Substitutions in an antibody Fv against a molluscan protein-disulfide reductase

The surface this antibody covers on its target, a protein-disulfide reductase from a mollusc, is mostly helical, with a few loop residues alongside. Prolines and glycines offer places to pack, among charged side chains of both signs. All structures and effects on binding described here come from computation, not from measurement.

The target: MALEKLSGKVVKKGKDVDLSEFDVVGLYFSAHWCPPCRGFTPELAKFYETPGERAPGTKFEIVFISSDRDQGSFDEYYGEMPWAALKFDERDTKTELAGMFQVRGIPTLVILDGKTGETLDAQARNTVMEMIDAKDFNKDKWGK

The starting Fv: VH: EVQLVESGGGLIQPGGSLRLSCAASGFTFSLYSMSWVRQAPGKGLEWVSVITWDDKAYYADSVKGRFTISRDNSKNTLYLQMNSLRAEDTAVYYCARGILGFLLYWGQGTLVTVSS VL: DIQMTQSPSSVSASVGDRVTITCRASQGIDDYLAWYQQKPGKAPKLLIYAANYLDSGVPSRFSGSGSGTDFTLTISSLQPEDFATYYCQQSYSGPTLTFGPGTKVDIK

Folding the sequences together gives this model.
């Protein structure tokens, strides 16, 4: 289970995060050296911060899974993100998750049911961009 | 929606002090870097200061030692304390929030006039 | 210190014209380049970030290109609401930012 592999390894700006608190969890595979990632991260932040329009009361969190090459590059990039992150030294966990979800390129966003770990959307980058373009943050696309 | 509202501008004599405020809403304030950008009448944009999510502060050379950026996360408010004001500090002051230094959201600005 | 320059400083154009504005950095800044639009008495508005990525809600007639030191903002068919001043801005130098001097687009 992807959520089990993350247990005890997720922080949000230096504070431990318990992912079991959330109804929907996004895994965001990204890196600072990746130009398309730098284009998508601001859009994902807009989406992340409109909870009242999407589904009042639904707890949603994103976990940054870094493909940056060292801790310093991770710190620079993550410092600009408002969500949680897998600790950078958890490189084995990053590799396992990338394999589990067949991540072949970045940026990639995978949306999971926060309780069951079931994949709700394996190509959620496209879904986020569609929602922003339509100005319609309808959660029905993710069953929540 | 993200909103940023500046206040505290006004007319002040050279050498005086003024504190600007920026009230923020629509996002988790403590997670973001916040910037001040100013624009003198008829002139271009000039970056003034930034405070990072972990409260590190950075300043343009023109204001170092005179201006202090700060934030109060419990009040969702960004501040700029401006001391030893000079005529060249006359400007509209904007607060802004960015990602990767790209300033996605701006307030409407508050005018500071430094004149005898 | 990264200096930003813009060309031209002003341009007179008609509705429907193609307008091109250039921005140059004094050193390589990769794609850490944004374009802003500002109308008189209003706050700046982000148009383009990361050199060529349109901010959401910005009309597709706006486009950005370039990397390294030379960047271009293009308006493919000028509309009445596009008469404004346009600024480029770099964020490559970490927490500090630098704006270009601006390009004013006026009605002919």
């Amino acid at each position: 289970m992807a959520l089990e592999k993350l247990s005890g390894k997720v922080v949000k700006k230096g504070k431990d995060v318990d992912l079991s608190e959330f109804d929907v969890v996004g895994l965001y595979f990204s890196a600072h050296w990746c130009p398309p990632c730098r284009g998508f991260t601001p859009e994902l932040a807009k989406f992340y911060e409109t909870p009242g329009e999407r589904a009042p009361g639904t707890k949603f969190e994103i976990v940054f899974i870094s493909s940056d090459r060292d801790q310093g590059s991770f710190d620079e990039y993550y410092g600009e993100m408002p969500w949680a992150a897998l600790k950078f030294d958890e490189r084995d966990t990053k590799t396992e998750l990338a394999g589990m979800f067949q991540v072949r390129g970045i940026p990639t966003l995978v949306i999971l049911d926060g309780k069951t770990g079931e994949t709700l959307d394996a190509q959620a980058r496209n879904t986020v961009m569609e929602m922003i373009d339509a100005k319609d943050f309808n959660k029905d696309k993710w069953g929540k | 929606e993200v909103q940023l509202v500046e206040s505290g501008g006004g007319l002040i004599q050279p050498g005086g002090s003024l504190r600007l405020s920026c009230a923020a809403s629509g996002f988790t304030f403590s997670l973001y870097s916040m910037s001040w950008v100013r624009q003198a009448p008829g002139k271009g944009l000039e970056w003034v200061s930034v405070i990072t999510w972990d409260d590190k502060a950075y300043y343009a050379d023109s204001v170092k030692g005179r201006f202090t950026i700060s934030r109060d996360n419990s009040k969702n408010t960004l501040y700029l304390q401006m001391n030893s004001l000079r005529a060249e500090d006359t400007a509209v002051y904007y607060c802004a929030r960015g990602i990767l230094g790209f300033l996605l959201y701006w307030g409407q600005g508050t005018l500071v006039t430094v004149s005898s | 210190d990264i200096q930003m320059t813009q060309s031209p400083s002003s341009v007179s154009a008609s509705v429907g014209d193609r307008v091109t504005i250039t921005c140059r950095a004094s050193q390589g800044i990769d794609d850490y380049l944004a374009w802003y639009q500002q109308k008189p008495g209003k706050a700046p508005k982000l148009l383009i970030y990361a050199a060529n990525y349109l901010d959401s809600g910005v009309p597709s007639r706006f486009s950005g290109s370039g990397s390294g030191t030379d960047f271009t903002l293009t308006i493919s068919s000028l509309q009445p609401e596009d008469f404004a001043t346009y600024y480029c801005q770099q964020s490559y130098s970490g927490p500090t930012l630098t704006f270009g001097p601006g390009t004013k687009v006026d009605i002919k």

Numbering is sequential along each chain and follows no antibody scheme. Each mutant is made from the best design so far and compared with it.

1. What does heavy-chain L104Q do to binding? It is predicted to impair binding severely. The leucine, in CDR-H3, rests against target K46, and with glutamine in its place the Fv cannot be positioned reliably on the target. Losing nonpolar packing may matter in this setting, but there are no trustworthy new contacts to explain the drop. We keep the starting design.

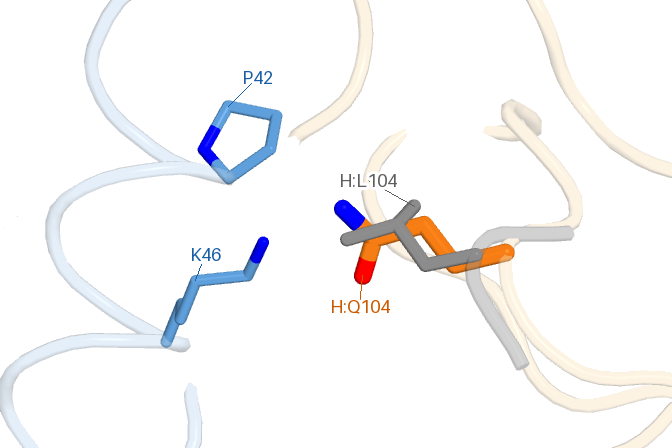
Heavy-chain L104Q beside target P42 and K46, with the old side chain in gray, the new one in orange and the target residues in blue. Dashes in these pictures mark polar contacts in a single prediction; the text goes by what most predictions agree on, which may be fewer bonds.

2. Is binding lost with light-chain G94R? No, predicted binding improves. Glycine at this CDR-L3 position has no side chain and makes no lasting contact. Arginine reaches across to form a hydrogen bond with target H32 and a salt bridge with target E76, so the gain plausibly comes from giving an idle position polar partners. This mutant becomes the best design so far.

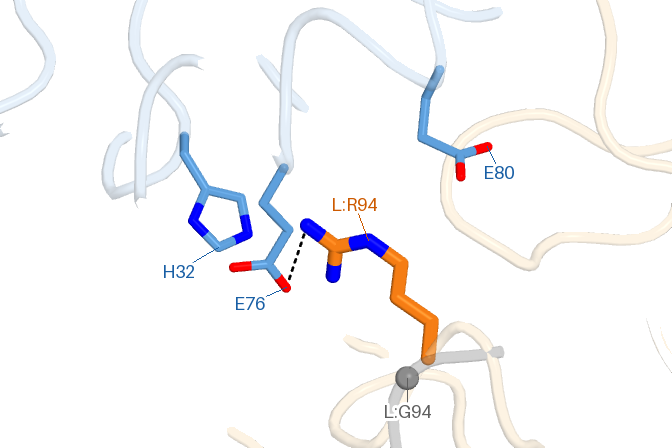
Light-chain G94R with target H32, E76 and E80.

3. Does heavy-chain L100V make the association with the target less stable? Yes, the modelled association becomes far less stable. This CDR-H3 leucine nestles against target R38, Y77 and E80, and its backbone hydrogen-bonds to that glutamate. The valine mutant settles into no dependable arrangement. Valine is also hydrophobic, but it is shorter and branches nearer the backbone, which suggests that reach and shape matter here. Leucine stays.

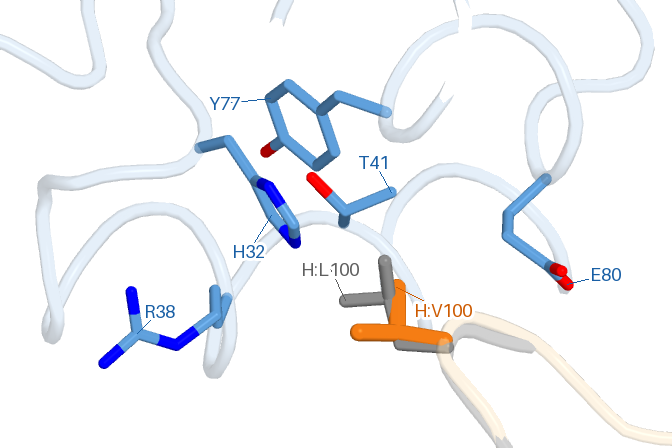
Heavy-chain L100V among target H32, R38, T41, Y77 and E80.

4. What happens to binding with light-chain R94N? Predicted binding is essentially unchanged. Arginine's links to target H32 and E76 give way to a hydrogen bond from asparagine to target E80. The salt bridge therefore seems dispensable if a polar side chain here finds another partner. With no clear gain, we carry arginine forward.

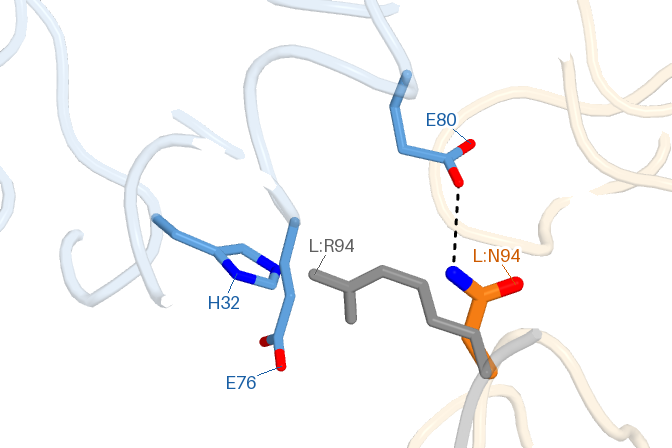
Light-chain R94N with target H32, E76 and E80.

5. Is binding lost with heavy-chain W53S? Yes, computed binding declines. The broad tryptophan ring in CDR-H2 lies against target K13 and G79, which the small serine only grazes. Heavy-chain L31 picks up a contact with target K12, but that apparently cannot make up for the lost packing surface. We keep tryptophan.

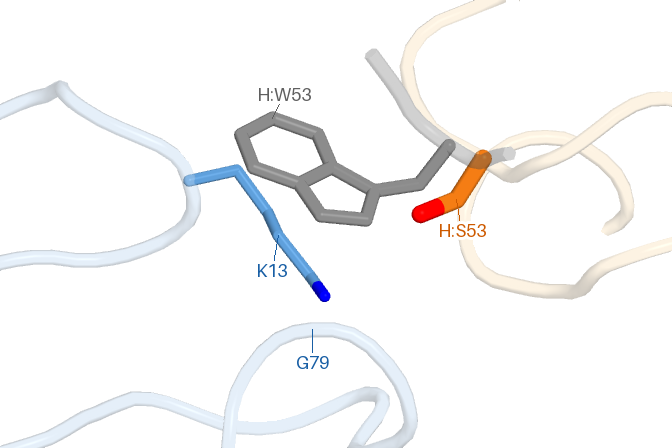
Heavy-chain W53S next to target K13 and G79.

6. Does heavy-chain L104Q, now made with light-chain R94 present, make the association less stable? No, it is predicted to become more stable. In this design the leucine only brushes target P42 and K46, whereas glutamine hydrogen-bonds to the backbone of P42 and packs against K46, which may account for the gain. The same substitution fares very badly in the starting design, and the contacts do not show how the light-chain change reverses that. An outcome can depend on the rest of the sequence. Q104 joins the best design so far.

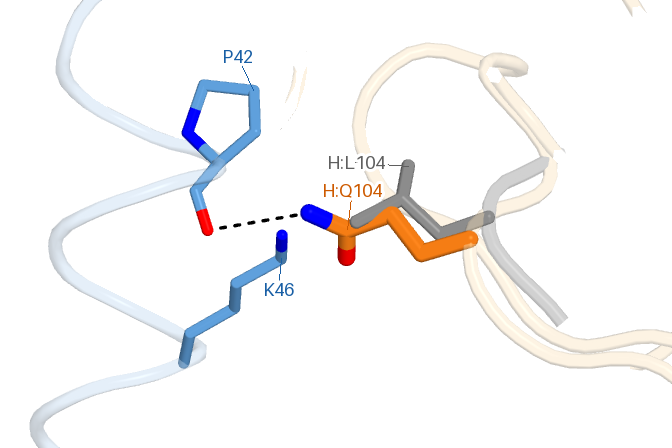
Heavy-chain L104Q with target P42 and K46.

7. How does heavy-chain L31E affect binding? It sharply weakens predicted binding. Leucine in CDR-H1 packs against target K13 and P82. Glutamate keeps the P82 contact but trades K13 for a salt bridge with target K12, while heavy-chain W53 gains a hydrogen bond to the backbone of target G79. These contacts do not explain so large a loss, though the cost of stripping water from a charged group may contribute. Leucine remains.

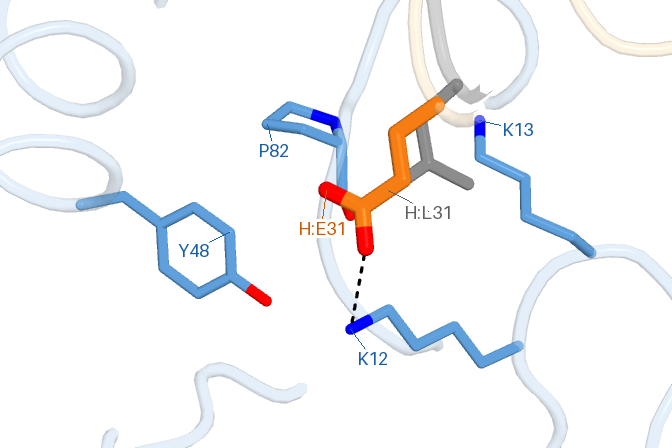
Heavy-chain L31E among target K12, K13, Y48 and P82.

8. Does heavy-chain L31P cost any binding? No, binding is expected to be roughly preserved. Proline touches target K13 and P82 just as leucine does. Set beside the glutamate mutant, this suggests that nonpolar contact matters more here than the exact shape of the side chain. We continue with leucine.

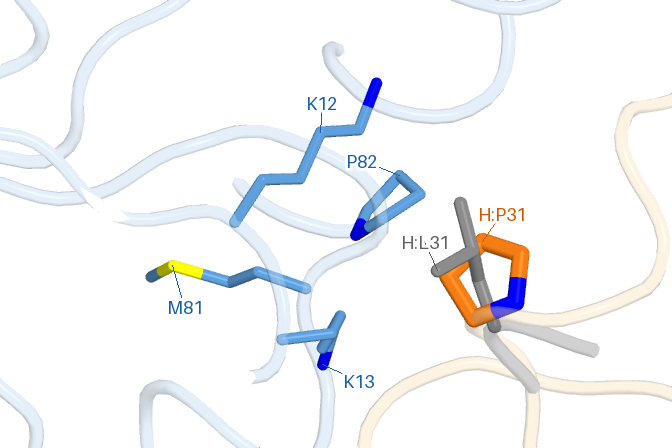
Heavy-chain L31P among target K12, K13, M81 and P82.

9. Does light-chain D30T destabilize the association? No, computed stability is about the same. The CDR-L1 aspartate forms a salt bridge with target R38, and threonine makes no consistent contact at all. Neighbouring light-chain D31 also pairs with that arginine, which may be why this bridge can be spared. The substitution is not carried forward.

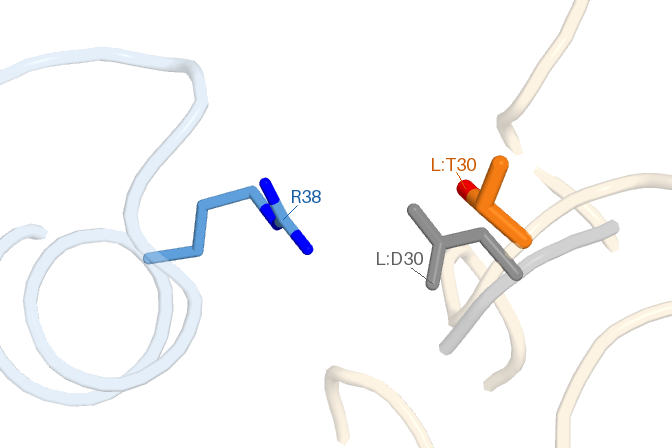
Light-chain D30T near target R38.

10. What does heavy-chain F27V do to binding? It leaves modelled binding about where it is. Phenylalanine in CDR-H1 leans on target E49, and the smaller valine scarcely reaches it. We can infer that this contact between a ring and an acidic side chain contributes little. The best design so far keeps phenylalanine.

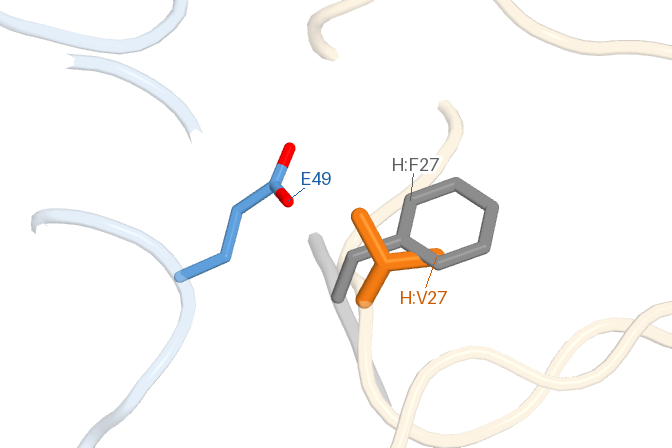
Heavy-chain F27V near target E49.

11. Is binding lost with light-chain D31Y? Yes, predicted binding falls steeply. This CDR-L1 aspartate makes a salt bridge with target R38, while tyrosine has only glancing contact with it. A likely reading is that a bulky ring cannot make the close polar interaction available to a short side chain. Aspartate stays.

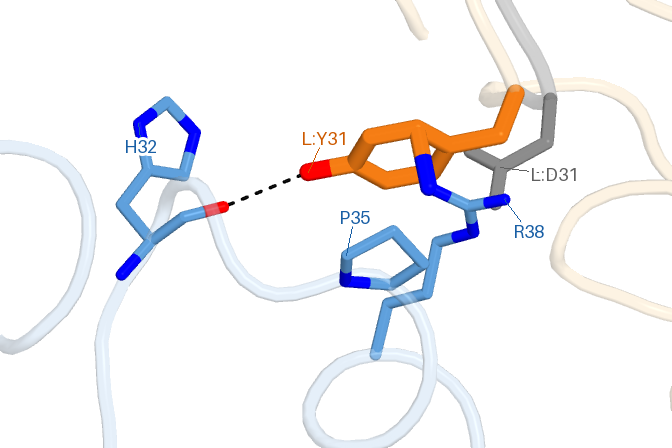
Light-chain D31Y with target H32, P35 and R38.

12. Does heavy-chain I99H make the association less stable? Yes, it is predicted to be much less stable. The CDR-H3 isoleucine sits on target T41, P42 and A45, a largely nonpolar patch of helix. The histidine mutant yields no reliable bound structure, so its contacts are unknown, but a flat, polar ring is probably a poor match for that patch. We retain isoleucine.

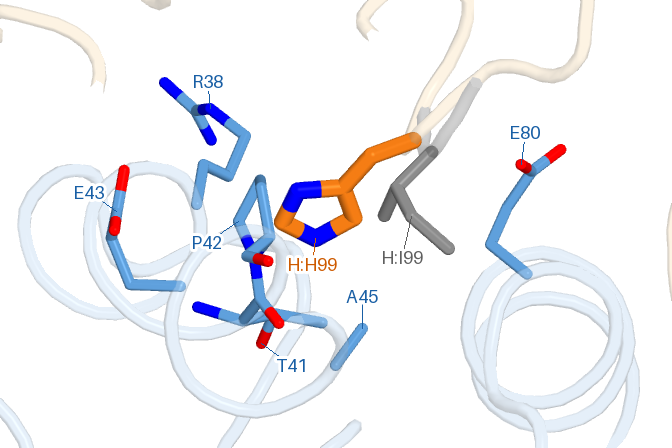
Heavy-chain I99H, laid onto the earlier design's pose, with target R38, T41, P42, E43, A45 and E80.

13. What effect does heavy-chain S33K have on binding? It enhances predicted binding. Serine at this CDR-H1 position has no regular partner on the target. Lysine lies along target E80 and forms a salt bridge with it, and heavy-chain I99 now packs against that glutamate too. Length and positive charge together seem to suit an acidic group that serine does not reach. K33 enters the best design so far.

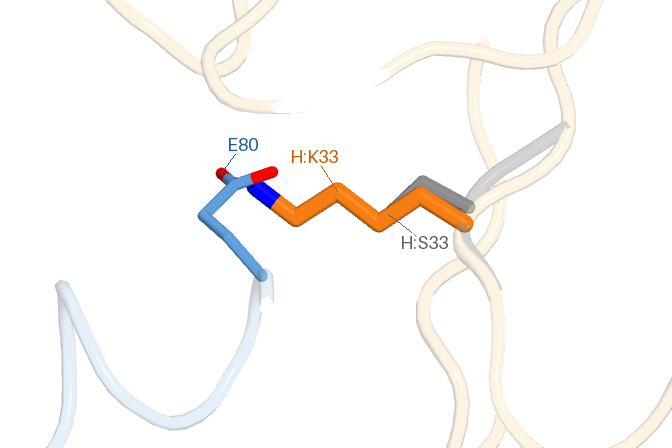
Heavy-chain S33K beside target E80.

14. Is binding lost with heavy-chain Q104V? No, computed binding holds about level. Glutamine's hydrogen bond to the backbone of target P42 disappears, and its packing against target K46 dwindles to a faint touch from valine. Those contacts thus appear inessential in this design, and they cannot fully explain glutamine's earlier advantage over leucine. We keep glutamine.

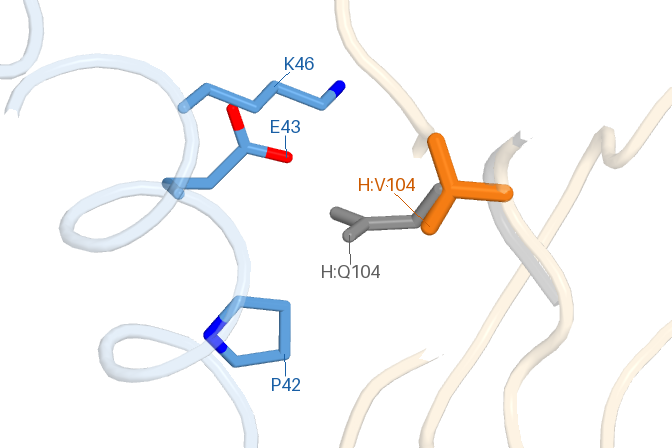
Heavy-chain Q104V with target P42, E43 and K46.

15. Does light-chain Y53T loosen the association? No, modelled stability hardly changes. Tyrosine in CDR-L2 packs against target G39, and threonine does likewise. Glycine leaves the helix backbone exposed, and a modest side chain is apparently enough to cover it. Tyrosine remains in place.

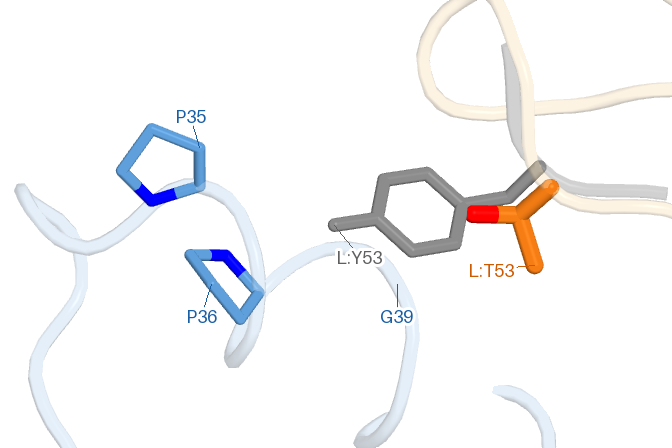
Light-chain Y53T with target P35, P36 and G39.

16. What does heavy-chain L100Q do to binding? It is expected to weaken binding. Glutamine preserves leucine's packing against target R38 and E80 and the backbone hydrogen bond to E80. It adds contact with target P42 and a hydrogen bond to the backbone of R38, but loses target Y77. Together with the valine mutant, this suggests that the site prefers both reach and nonpolar character, and that an extra hydrogen bond is no substitute. Leucine stays.

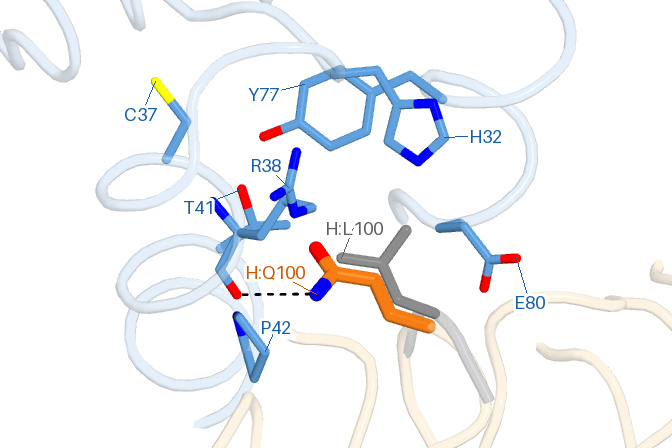
Heavy-chain L100Q among target residues including R38, P42, Y77 and E80.

17. Is binding lost with light-chain D31T? No, predicted binding is about the same. Threonine replaces the salt bridge to target R38 with a hydrogen bond. That arginine also gains a hydrogen bond from light-chain Y32 and packing from light-chain A50. The heavy loss with tyrosine at position 31 is therefore unlikely to reflect charge alone, since a small, neutral polar residue serves. We retain aspartate.

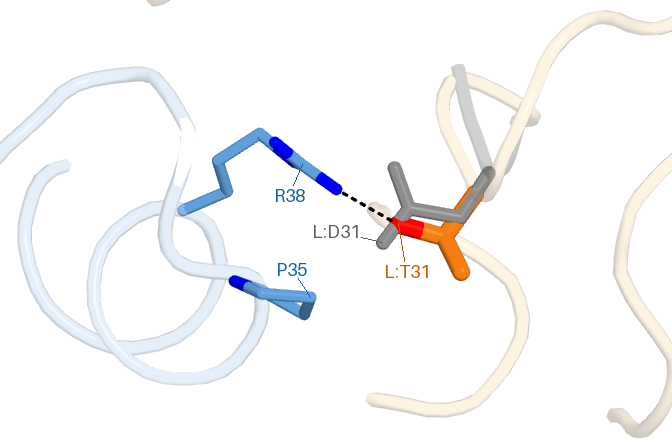
Light-chain D31T with target P35 and R38.

The best design overall carries light-chain G94R + heavy-chain L104Q + heavy-chain S33K. It is predicted to bind far better than the starting Fv, and its interface is modelled with confidence.

Its sequence: VH: EVQLVESGGGLIQPGGSLRLSCAASGFTFSLYKMSWVRQAPGKGLEWVSVITWDDKAYYADSVKGRFTISRDNSKNTLYLQMNSLRAEDTAVYYCARGILGFLQYWGQGTLVTVSS VL: DIQMTQSPSSVSASVGDRVTITCRASQGIDDYLAWYQQKPGKAPKLLIYAANYLDSGVPSRFSGSGSGTDFTLTISSLQPEDFATYYCQQSYSRPTLTFGPGTKVDIK

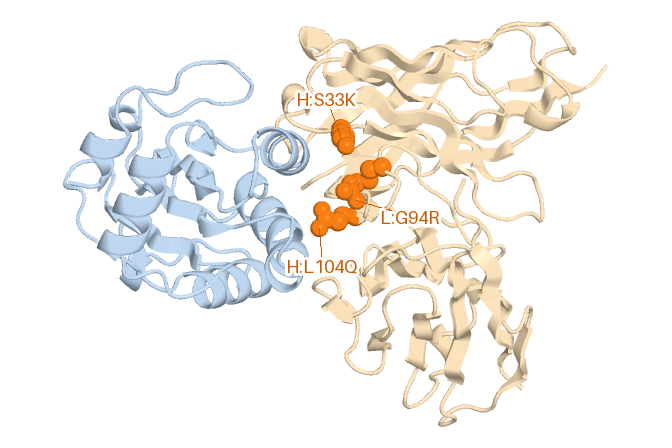
The whole final complex, with the target in pale blue, the Fv in pale orange and the side chains that differ from the start as orange spheres.

So what does this target want from a binder? The predictions favor a nonpolar core from CDR-H3, with heavy-chain I99 on target P42 and A45 and heavy-chain L100 against target R38, Y77 and E80. They also favor a broad ring at heavy-chain 53, over target K13 and G79, and a nonpolar leucine or proline at heavy-chain 31, against target P82.

Around that packing, they favor polar partners for the target's charges: lysine at heavy-chain 33 for target E80, arginine or asparagine at light-chain 94 for target E76 or E80 respectively, and a short aspartate or threonine at light-chain 31 for target R38. Glutamine at heavy-chain 104 helps in one sequence context and hurts badly in another, and valine matches it in the final one. Heavy-chain 27 and light-chain 30 and 53 tolerate the substitutions tried.

The predictions argue against shortening heavy-chain L100 or making it polar, putting histidine at heavy-chain 99, shrinking heavy-chain W53 to serine, placing an acid at heavy-chain 31 and adding a bulky ring at light-chain 31. On this surface, new polar contacts improve modelled binding where the old side chain does little, and tend to disappoint where they displace close nonpolar packing.